# A nanobody against a grass NTF2 domain, step by step

The target is an NTF2 domain-containing protein from the wild grass Aegilops tauschii subsp. strangulata, and the sequence used here may be just one domain of it. The site is a mostly helical surface flanked by loops, with both hydrophobic and charged side chains.

Target sequence: MDGQGKEGGGGAGSECDVVGRAFVEYYYQTFDANRGALATLYGGTSVLSFEGHRVAGAEEIGLKLAQLPFEQCRHSICTIDCQPTPSFPGGILVFVSGNLQLAGEEHQLRFSQVIKKPISVTRPFAL

The binder is a 113-residue nanobody, which starts as: DVQLQASGGGSVQAGGSLRLSCVASQNILSFIFMGWYRQVPGSQRERVALITRSDTNYAGSVEGRFTISRDNAKNSIYLQMNNLKPEDSAVYYCRALGLSDYWGQGTQVTVSS

Predicted starting complex, target first:
């Protein structure tokens, strides 16, 4: 299965990079514009982990995001690294880092996030 | 729910051109990506082209011959297919990934030698 036709990057690597970057842009644009809508990107088995604390499920994750102690913010992305995960269902891991500007604060915060998203990038849904 | 309506397929001689269209029932800027896939009988669907807010990506077999584009005002994406080869004959499907994974019904492209 593997190693077939190795455009290596073409299906898994470069497609993964394009899709992963698009997801990061969508995610943080949504976060900055309407963070309440982020809950719809999470499912019942989703987990958000922050500094050793885990929050599970779309509803609880949405509440956690809504309780963050700031109203307006802007994420500036510095790095994005993507890897495909060939597990079932197929997906991607995205490692992102950058700066977070909070309204009313002079200092930017550094942030990083690892996102696992079950997105089919090389195998259409209907096989 | 989201509906994707693909059109523009047909028959053409090798070396010819076709333009596929896919109209979405909602604002396409809300999708993470859209794209075109194709399938011949007995094979899995394969990626042809993807388009995001900032990038495009093509399968190696079509690069330089096919161009994906979009018109946000019409909630549509397009696939301009030039210098068509018999190997390009397939059913072409439009895809949109947003909160869910949406697929159109497909449009047949047949290239005769």
């Amino acid at each position: 299965m593997d190693g077939q036709g190795k455009e290596g990057g073409g299906g898994a690597g470069s497609e993964c990079d394009v899709v992963g970057r698009a997801f990061v842009e969508y995610y943080y644009q949504t976060f900055d514009a309407n963070r309440g809508a982020l809950a719809t990107l999470y499912g019942g088995t989703s987990v958000l982990s922050f500094e050793g604390h885990r929050v599970a499920g779309a509803e609880e994750i949405g509440l956690k995001l809504a309780q963050l102690p700031f109203e307006q913010c802007r994420h500036s992305i510095c790095t994005i690294d993507c890897q495909p995960t060939p597990s079932f269902p197929g997906g991607i891991l995205v490692f992102v880092s950058g700066n977070l500007q909070l309204a009313g604060e002079e200092h930017q915060l550094r942030f990083s996030q690892v996102i696992k998203k079950p997105i089919s990038v090389t195998r259409p849904f209907a096989l | 729910d989201v509906q994707l309506q693909a059109s523009g397929g047909g028959s053409v001689q090798a070396g010819g051109s076709l333009r596929l269209s896919c109209v979405a029932s909602q604002n396409i800027l809300s999708f993470i990506f859209m794209g075109w896939y194709r399938q011949v009988p007995g094979s899995q669907r394969e990626r042809v082209a993807l388009i995001t807010r900032s990038d495009t990506n093509y399968a190696g077999s079509v690069e330089g011959r096919f161009t994906i584009s979009r018109d946000n005002a019409k909630n549509s994406i397009y696939l301009q297919m030039n210098n068509l080869k018999p190997e390009d004959s397939a059913v072409y499907y439009c895809r949109a990934l947003g909160l869910s994974d949406y697929w159109g019904q497909g449009t047949q492209v047949t290239v005769s030698s």

None of these binders has been made or tested, so all structures and binding effects are predictions. Residues are numbered sequentially along each chain, not by an antibody scheme. Each step mutates the template, meaning the best design so far, and is judged against it.

## CDR2 and the helical face

Binder D55, in CDR2, only grazes target R21. How does D55E alter the interaction? The predicted interaction is enhanced, and E55 joins the template. It forms a salt bridge with target R21 and packs against target V18, probably because an extra methylene carries the same charge farther. The binder shifts, and its framework residues Q44 and R45 let go of target R123 and P124.

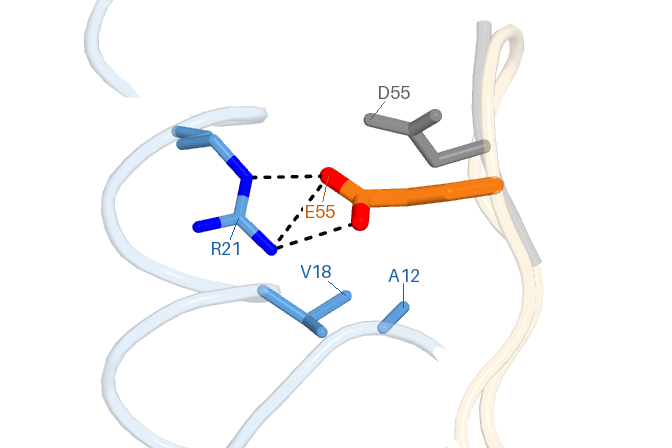
D55E near target V18 and R21, with the old side chain in gray, the new one in orange and target residues in blue. Only one of the repeated predictions is pictured each time, with dashes for its possible hydrogen bonds; only those that persist from model to model count as bonds in the text.

Binder L50, in CDR2, lies against target E15, while R95 in CDR3 hydrogen-bonds to the backbone of target S120. What is the effect of L50F with R95G? Strongly negative in the prediction, so the template stays. The variant has no reliable binding pose. The ring may crowd the interface, and glycine has no side chain to offer a hydrogen bond, but the two effects cannot be separated.

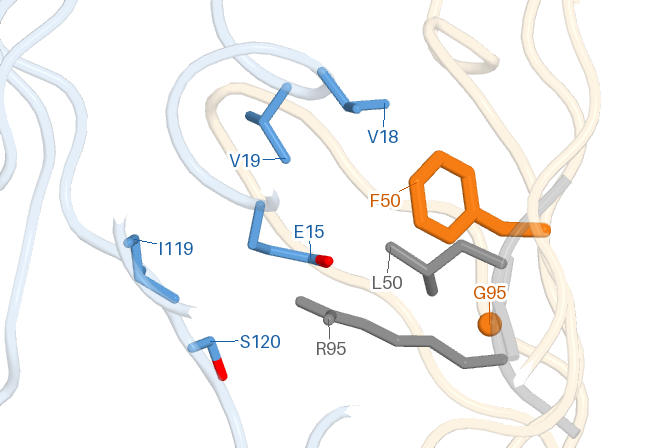
L50F and R95G with target E15, V18, V19, I119 and S120.

Binder E55 holds target V18 and R21, and L97 in CDR3 rests on target I119. Does a variant with E55A and L97F gain or lose affinity? It is predicted to lose a great deal, and is dropped. Again, no dependable pose emerges. Alanine cannot make the salt bridge, a plausible cause, though the bulkier F97 may contribute.

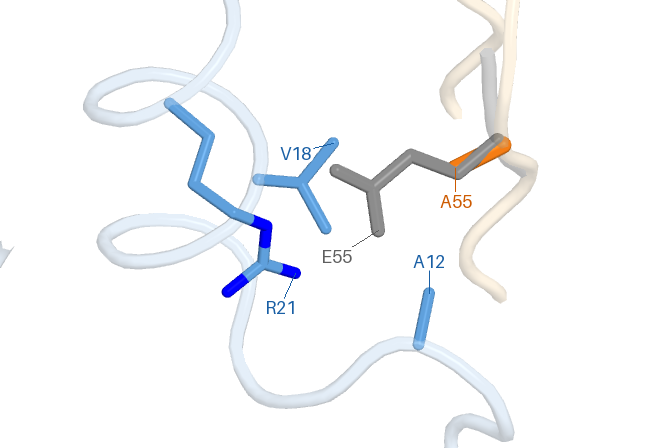
E55A near target V18 and R21, with the variant laid onto the earlier design's pose.

## CDR1 and the rim of the site

Binder I32, in CDR1, nestles against target A22, F23 and Y26, and L97 meets target I119. Does I32L with L97W damage the interface? Yes, predicted binding suffers, and neither mutation is kept. W97 reaches target F23 as well as I119, but L32 loses target A22, and in the shifted pose binder F33 leaves target I119. The added bulk may disturb the fit, although either mutation could be responsible.

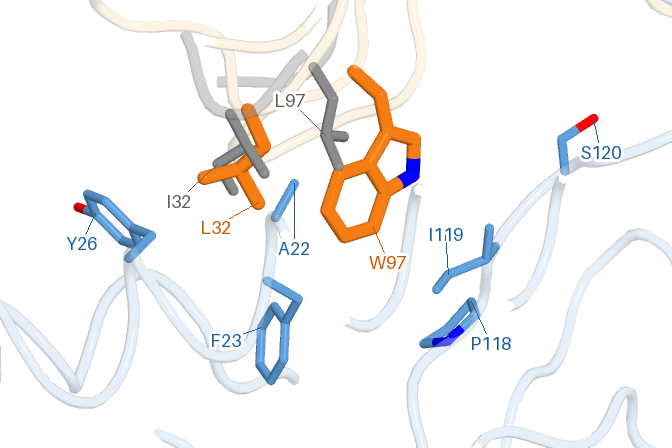
I32L and L97W with target A22, F23, Y26 and I119.

Binder S30, also in CDR1, just brushes target Y26. If we introduce S30F, does binding go down? No, it is expected to hold about steady, and the template keeps serine. The pose shifts, yet F30 is hardly more engaged with Y26. This position probably lies too far out for a ring to find useful packing.

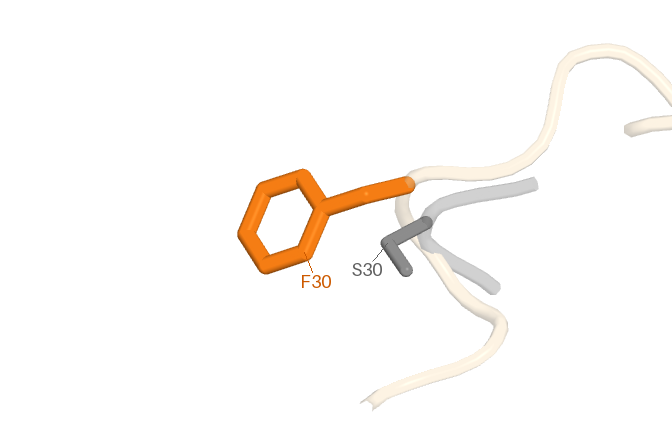
S30F, with no target residue close enough to be drawn.

In CDR2, binder R53 barely reaches target Q29, and S54 now makes only slight contact with target E25. How do R53K and S54R together alter the interaction? The modelled interaction is enhanced, and both enter the template. The pose adjusts, with R54 forming a salt bridge to target E25 and K53 lightly touching E25 and Q29. The new charge pair is an appealing explanation, but neither mutation is tried alone.

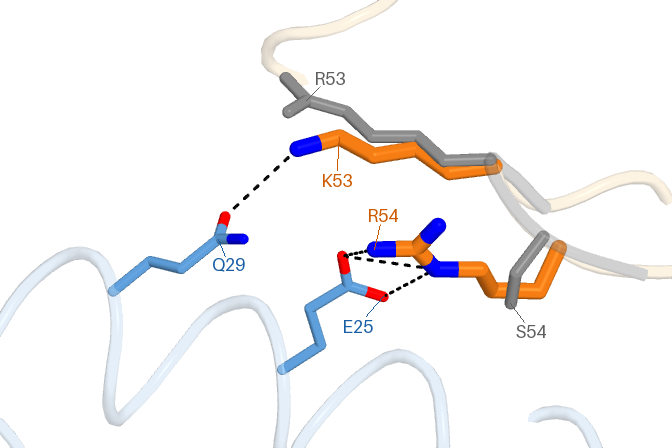
R53K and S54R beside target E25 and Q29.

Binder I32 sits on target A22, F23 and Y26, and T52 in CDR2 also meets A22. What do I32F and T52I do to binding? The computed effect is sharply negative, and both are discarded. The variant finds no convincing pose. Two larger side chains around the same small alanine may be more than the space allows, though the blame cannot be assigned.

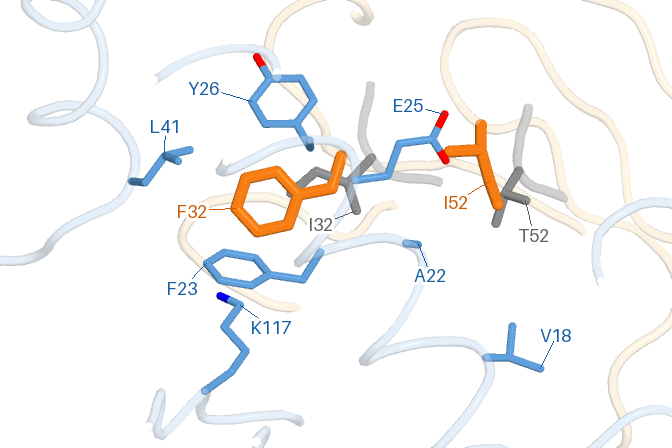
I32F and T52I around target A22, F23, E25 and Y26.

Binder R54 pairs with target E25, and R95 bonds to the backbone of target S120. Does the R54P and R95Y variant gain or lose affinity? It loses heavily in the prediction, leaving the template unchanged. The binder takes a different pose, with Y95 on target V121 and P54 making no lasting contact. Both polar links are gone and proline may distort CDR2, so there are several possible causes.

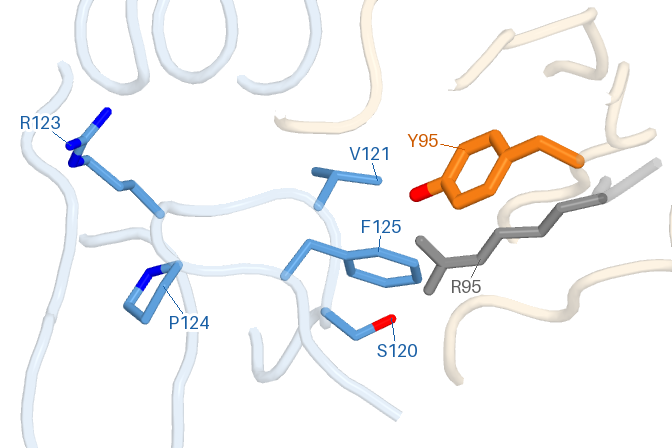
R95Y near target S120, V121 and R123.

Does R54H alone, replacing the binder's salt-bridge partner for target E25, damage the interface? No, predicted binding holds at about the same level, and R54 stays. With a shift in pose, H54 hydrogen-bonds to E25. Histidine is usually uncharged, so a polar side chain that reaches E25 may be enough, even without a full positive charge.

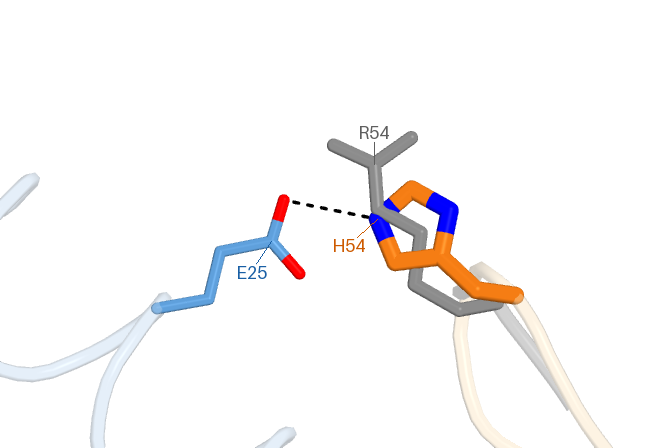
R54H beside target E25.

## The CDR3 tip and the CDR2 turn

Binder L99, in CDR3, only skims target Y26, T40 and L41. Does binding go down with L99P? No, it is predicted to go up, and P99 becomes part of the template. Proline packs against target T40. Its compact ring may suit this spot, and its restricted backbone may steady the loop.

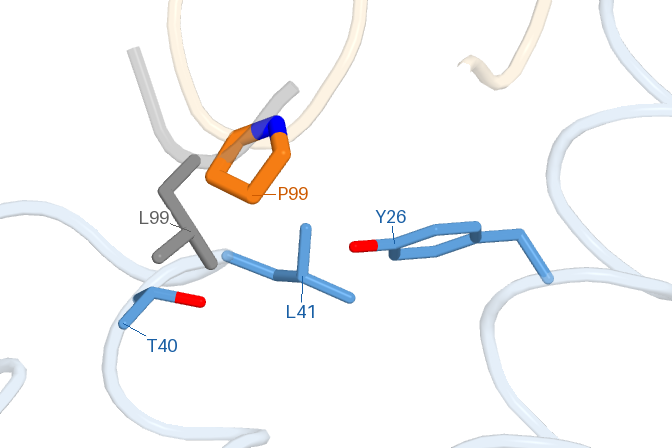
L99P near target Y26, T40 and L41.

Binder E55 lies on target V18 and pairs with target R21. How does E55M alter the interaction? The predicted interaction is diminished, so glutamate remains. M55 merely grazes target E25, and the shifted binder loses the R54 salt bridge to E25 and a hydrogen bond the template now has from K53 to target Q29. New contacts from binder F33 to target A22 and binder Y37 to target E15 do not compensate. Methionine has length without charge, suggesting that this position needs both.

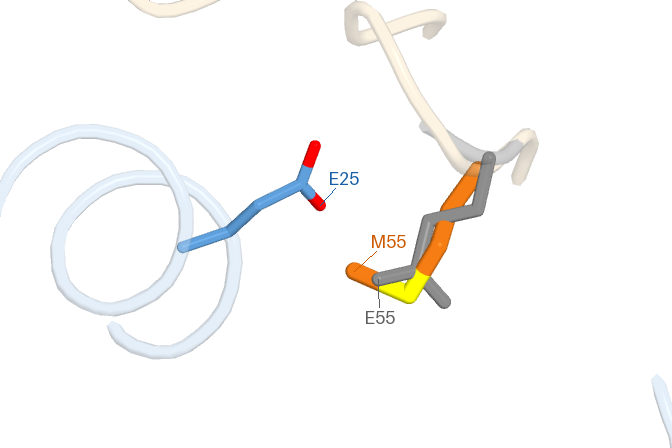
E55M near target E25, with the old binder laid onto the new pose.

Binder T52 rests against target A22. What is the effect of T52V, which swaps a hydroxyl for a methyl? Strongly negative, the prediction says, and threonine stays. V52 still packs on A22, but the pose moves and binder E55 loses target V18 and R21, while binder Y37 picks up target E15 and L50 picks up V18. The hydroxyl may help shape CDR2, which would also fit the earlier result with T52I, though the contacts do not show this directly.

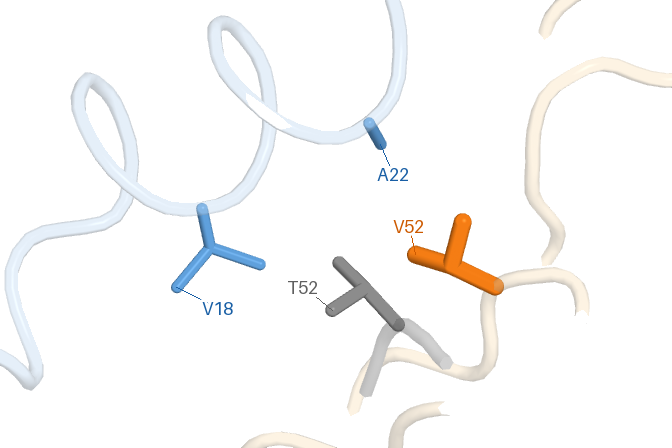
T52V with target V18 and A22.

## Packing and loop shape across the CDRs

Binder F33, in CDR1, covers target V19. Does the F33Y variant gain or lose affinity? Neither, as predicted affinity is about unchanged, and the template keeps F33. Tyrosine retains the V19 contact, although binder L97 slips off target I119. The shared ring probably does the work, with no net benefit from the hydroxyl.

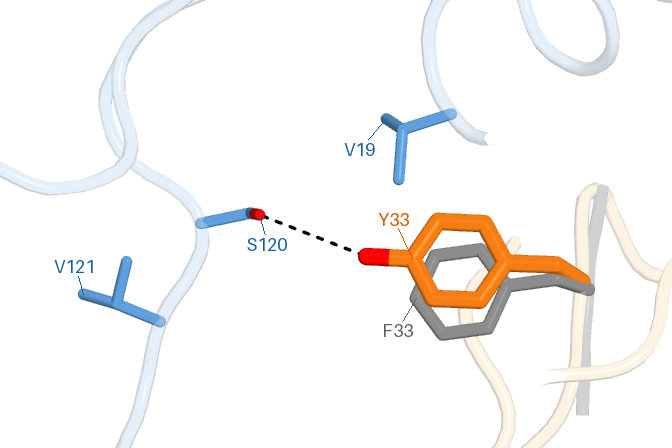
F33Y near target V19, S120 and V121.

Binder P99 sits against target T40. Does P99W damage the interface? Yes, binding is expected to suffer badly, so proline stays. W99 touches both target T40 and L41, and the pose shifts. The added contact does not explain the loss, but since leucine also trails proline here, compactness or loop rigidity may matter more than surface covered.

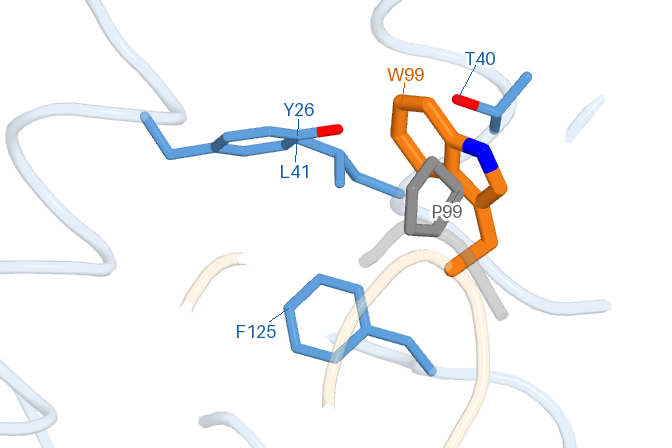
P99W with target Y26, T40 and L41.

If E55G removes the binder side chain that meets target V18 and R21, does binding go down? Yes, it drops steeply in the prediction, and the mutation is left behind. G55 has no stable target contact. As the binder moves, T52 leaves target A22 and K53 leaves target Q29, while framework Y37 and Q44 find target E15 and T122. Losing the salt bridge and loosening the backbone together probably unseat CDR2.

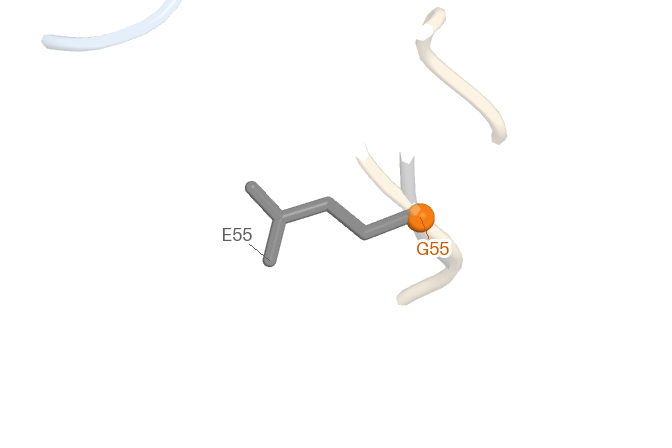
E55G, with the old binder laid onto the new pose and no target residue close enough to be drawn.

Binder T56, next along CDR2, scarcely contacts target V18. How does T56P alter the interaction? The computed interaction is greatly diminished, and T56 is retained. P56 makes no sustained contact, and the shifted binder again loses T52 on target A22 and K53 on target Q29. Binder R47 moves its packing from target E15 to V18, and Y37 takes up E15. Proline likely forces a backbone shape that misplaces its neighbors.

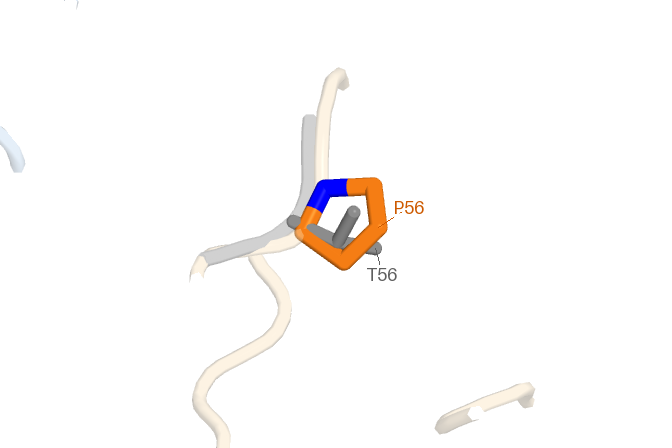
T56P, with the old binder laid onto the new pose and no target residue close enough to be drawn.

Binder I32 fits against target A22, F23 and Y26. What is the effect of I32L on its own? Negative, as modelled, so isoleucine stays. L32 keeps F23 and Y26 but misses A22, as it did alongside L97W, and binder K53 loses its hydrogen bond to target Q29. The two side chains are isomers, so the position of the branch seems to decide the fit.

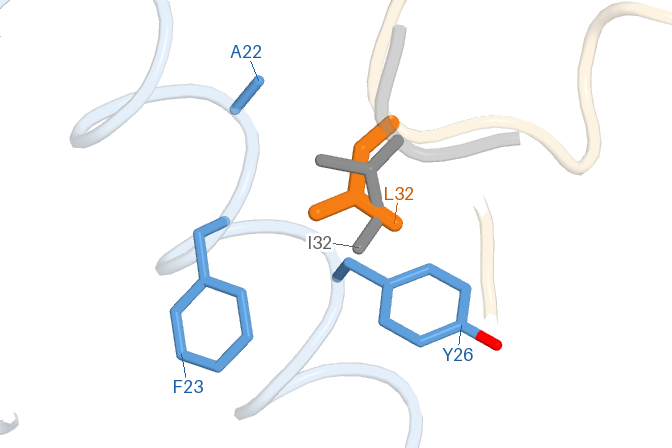
I32L against target A22, F23 and Y26.

## The assembled interface

The best design carries R53K, S54R, D55E and L99P. Its predicted binding is far better than that of the starting nanobody, although the modelled interface is only moderately certain.

Its sequence is: DVQLQASGGGSVQAGGSLRLSCVASQNILSFIFMGWYRQVPGSQRERVALITKRETNYAGSVEGRFTISRDNAKNSIYLQMNNLKPEDSAVYYCRALGPSDYWGQGTQVTVSS

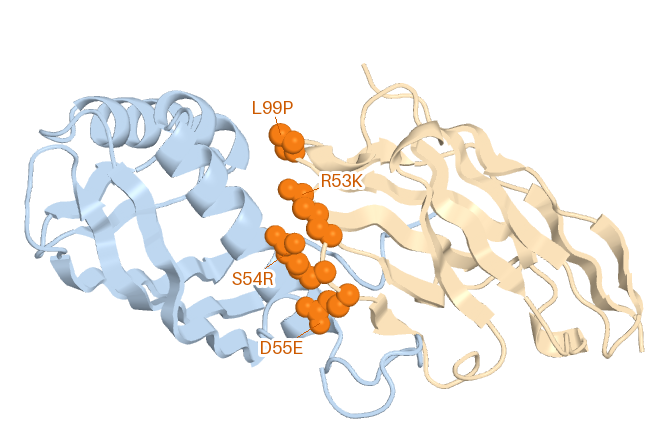
The final complex, with the target in pale blue, the binder in pale orange and side chains that differ from the start as orange spheres.

The predictions favor a closely fitted hydrophobic center: isoleucine at binder position 32 against target A22, F23 and Y26, an aromatic ring at 33 over target V19, and threonine at 52 beside target A22. In CDR3, they favor compact proline at 99 on target T40. Binder L97 on target I119, and R47, L50 and N57 around target E15, also contribute contacts, but none is mutated alone.

Around that center, the predictions favor polar partners for the target's helix. The clearest is glutamate at binder position 55, long enough and suitably charged to meet target R21. Arginine or histidine at 54 serves target E25, and K53 hydrogen-bonds to target Q29.

The changes to avoid, on these predictions, are a short or uncharged residue at binder position 55, valine at 52, proline at 56, leucine at 32 and tryptophan at 99. Larger side chains at 32, 50, 52 and 97, and replacements for R95, also fare poorly, but only in paired mutations, so those warnings are less certain.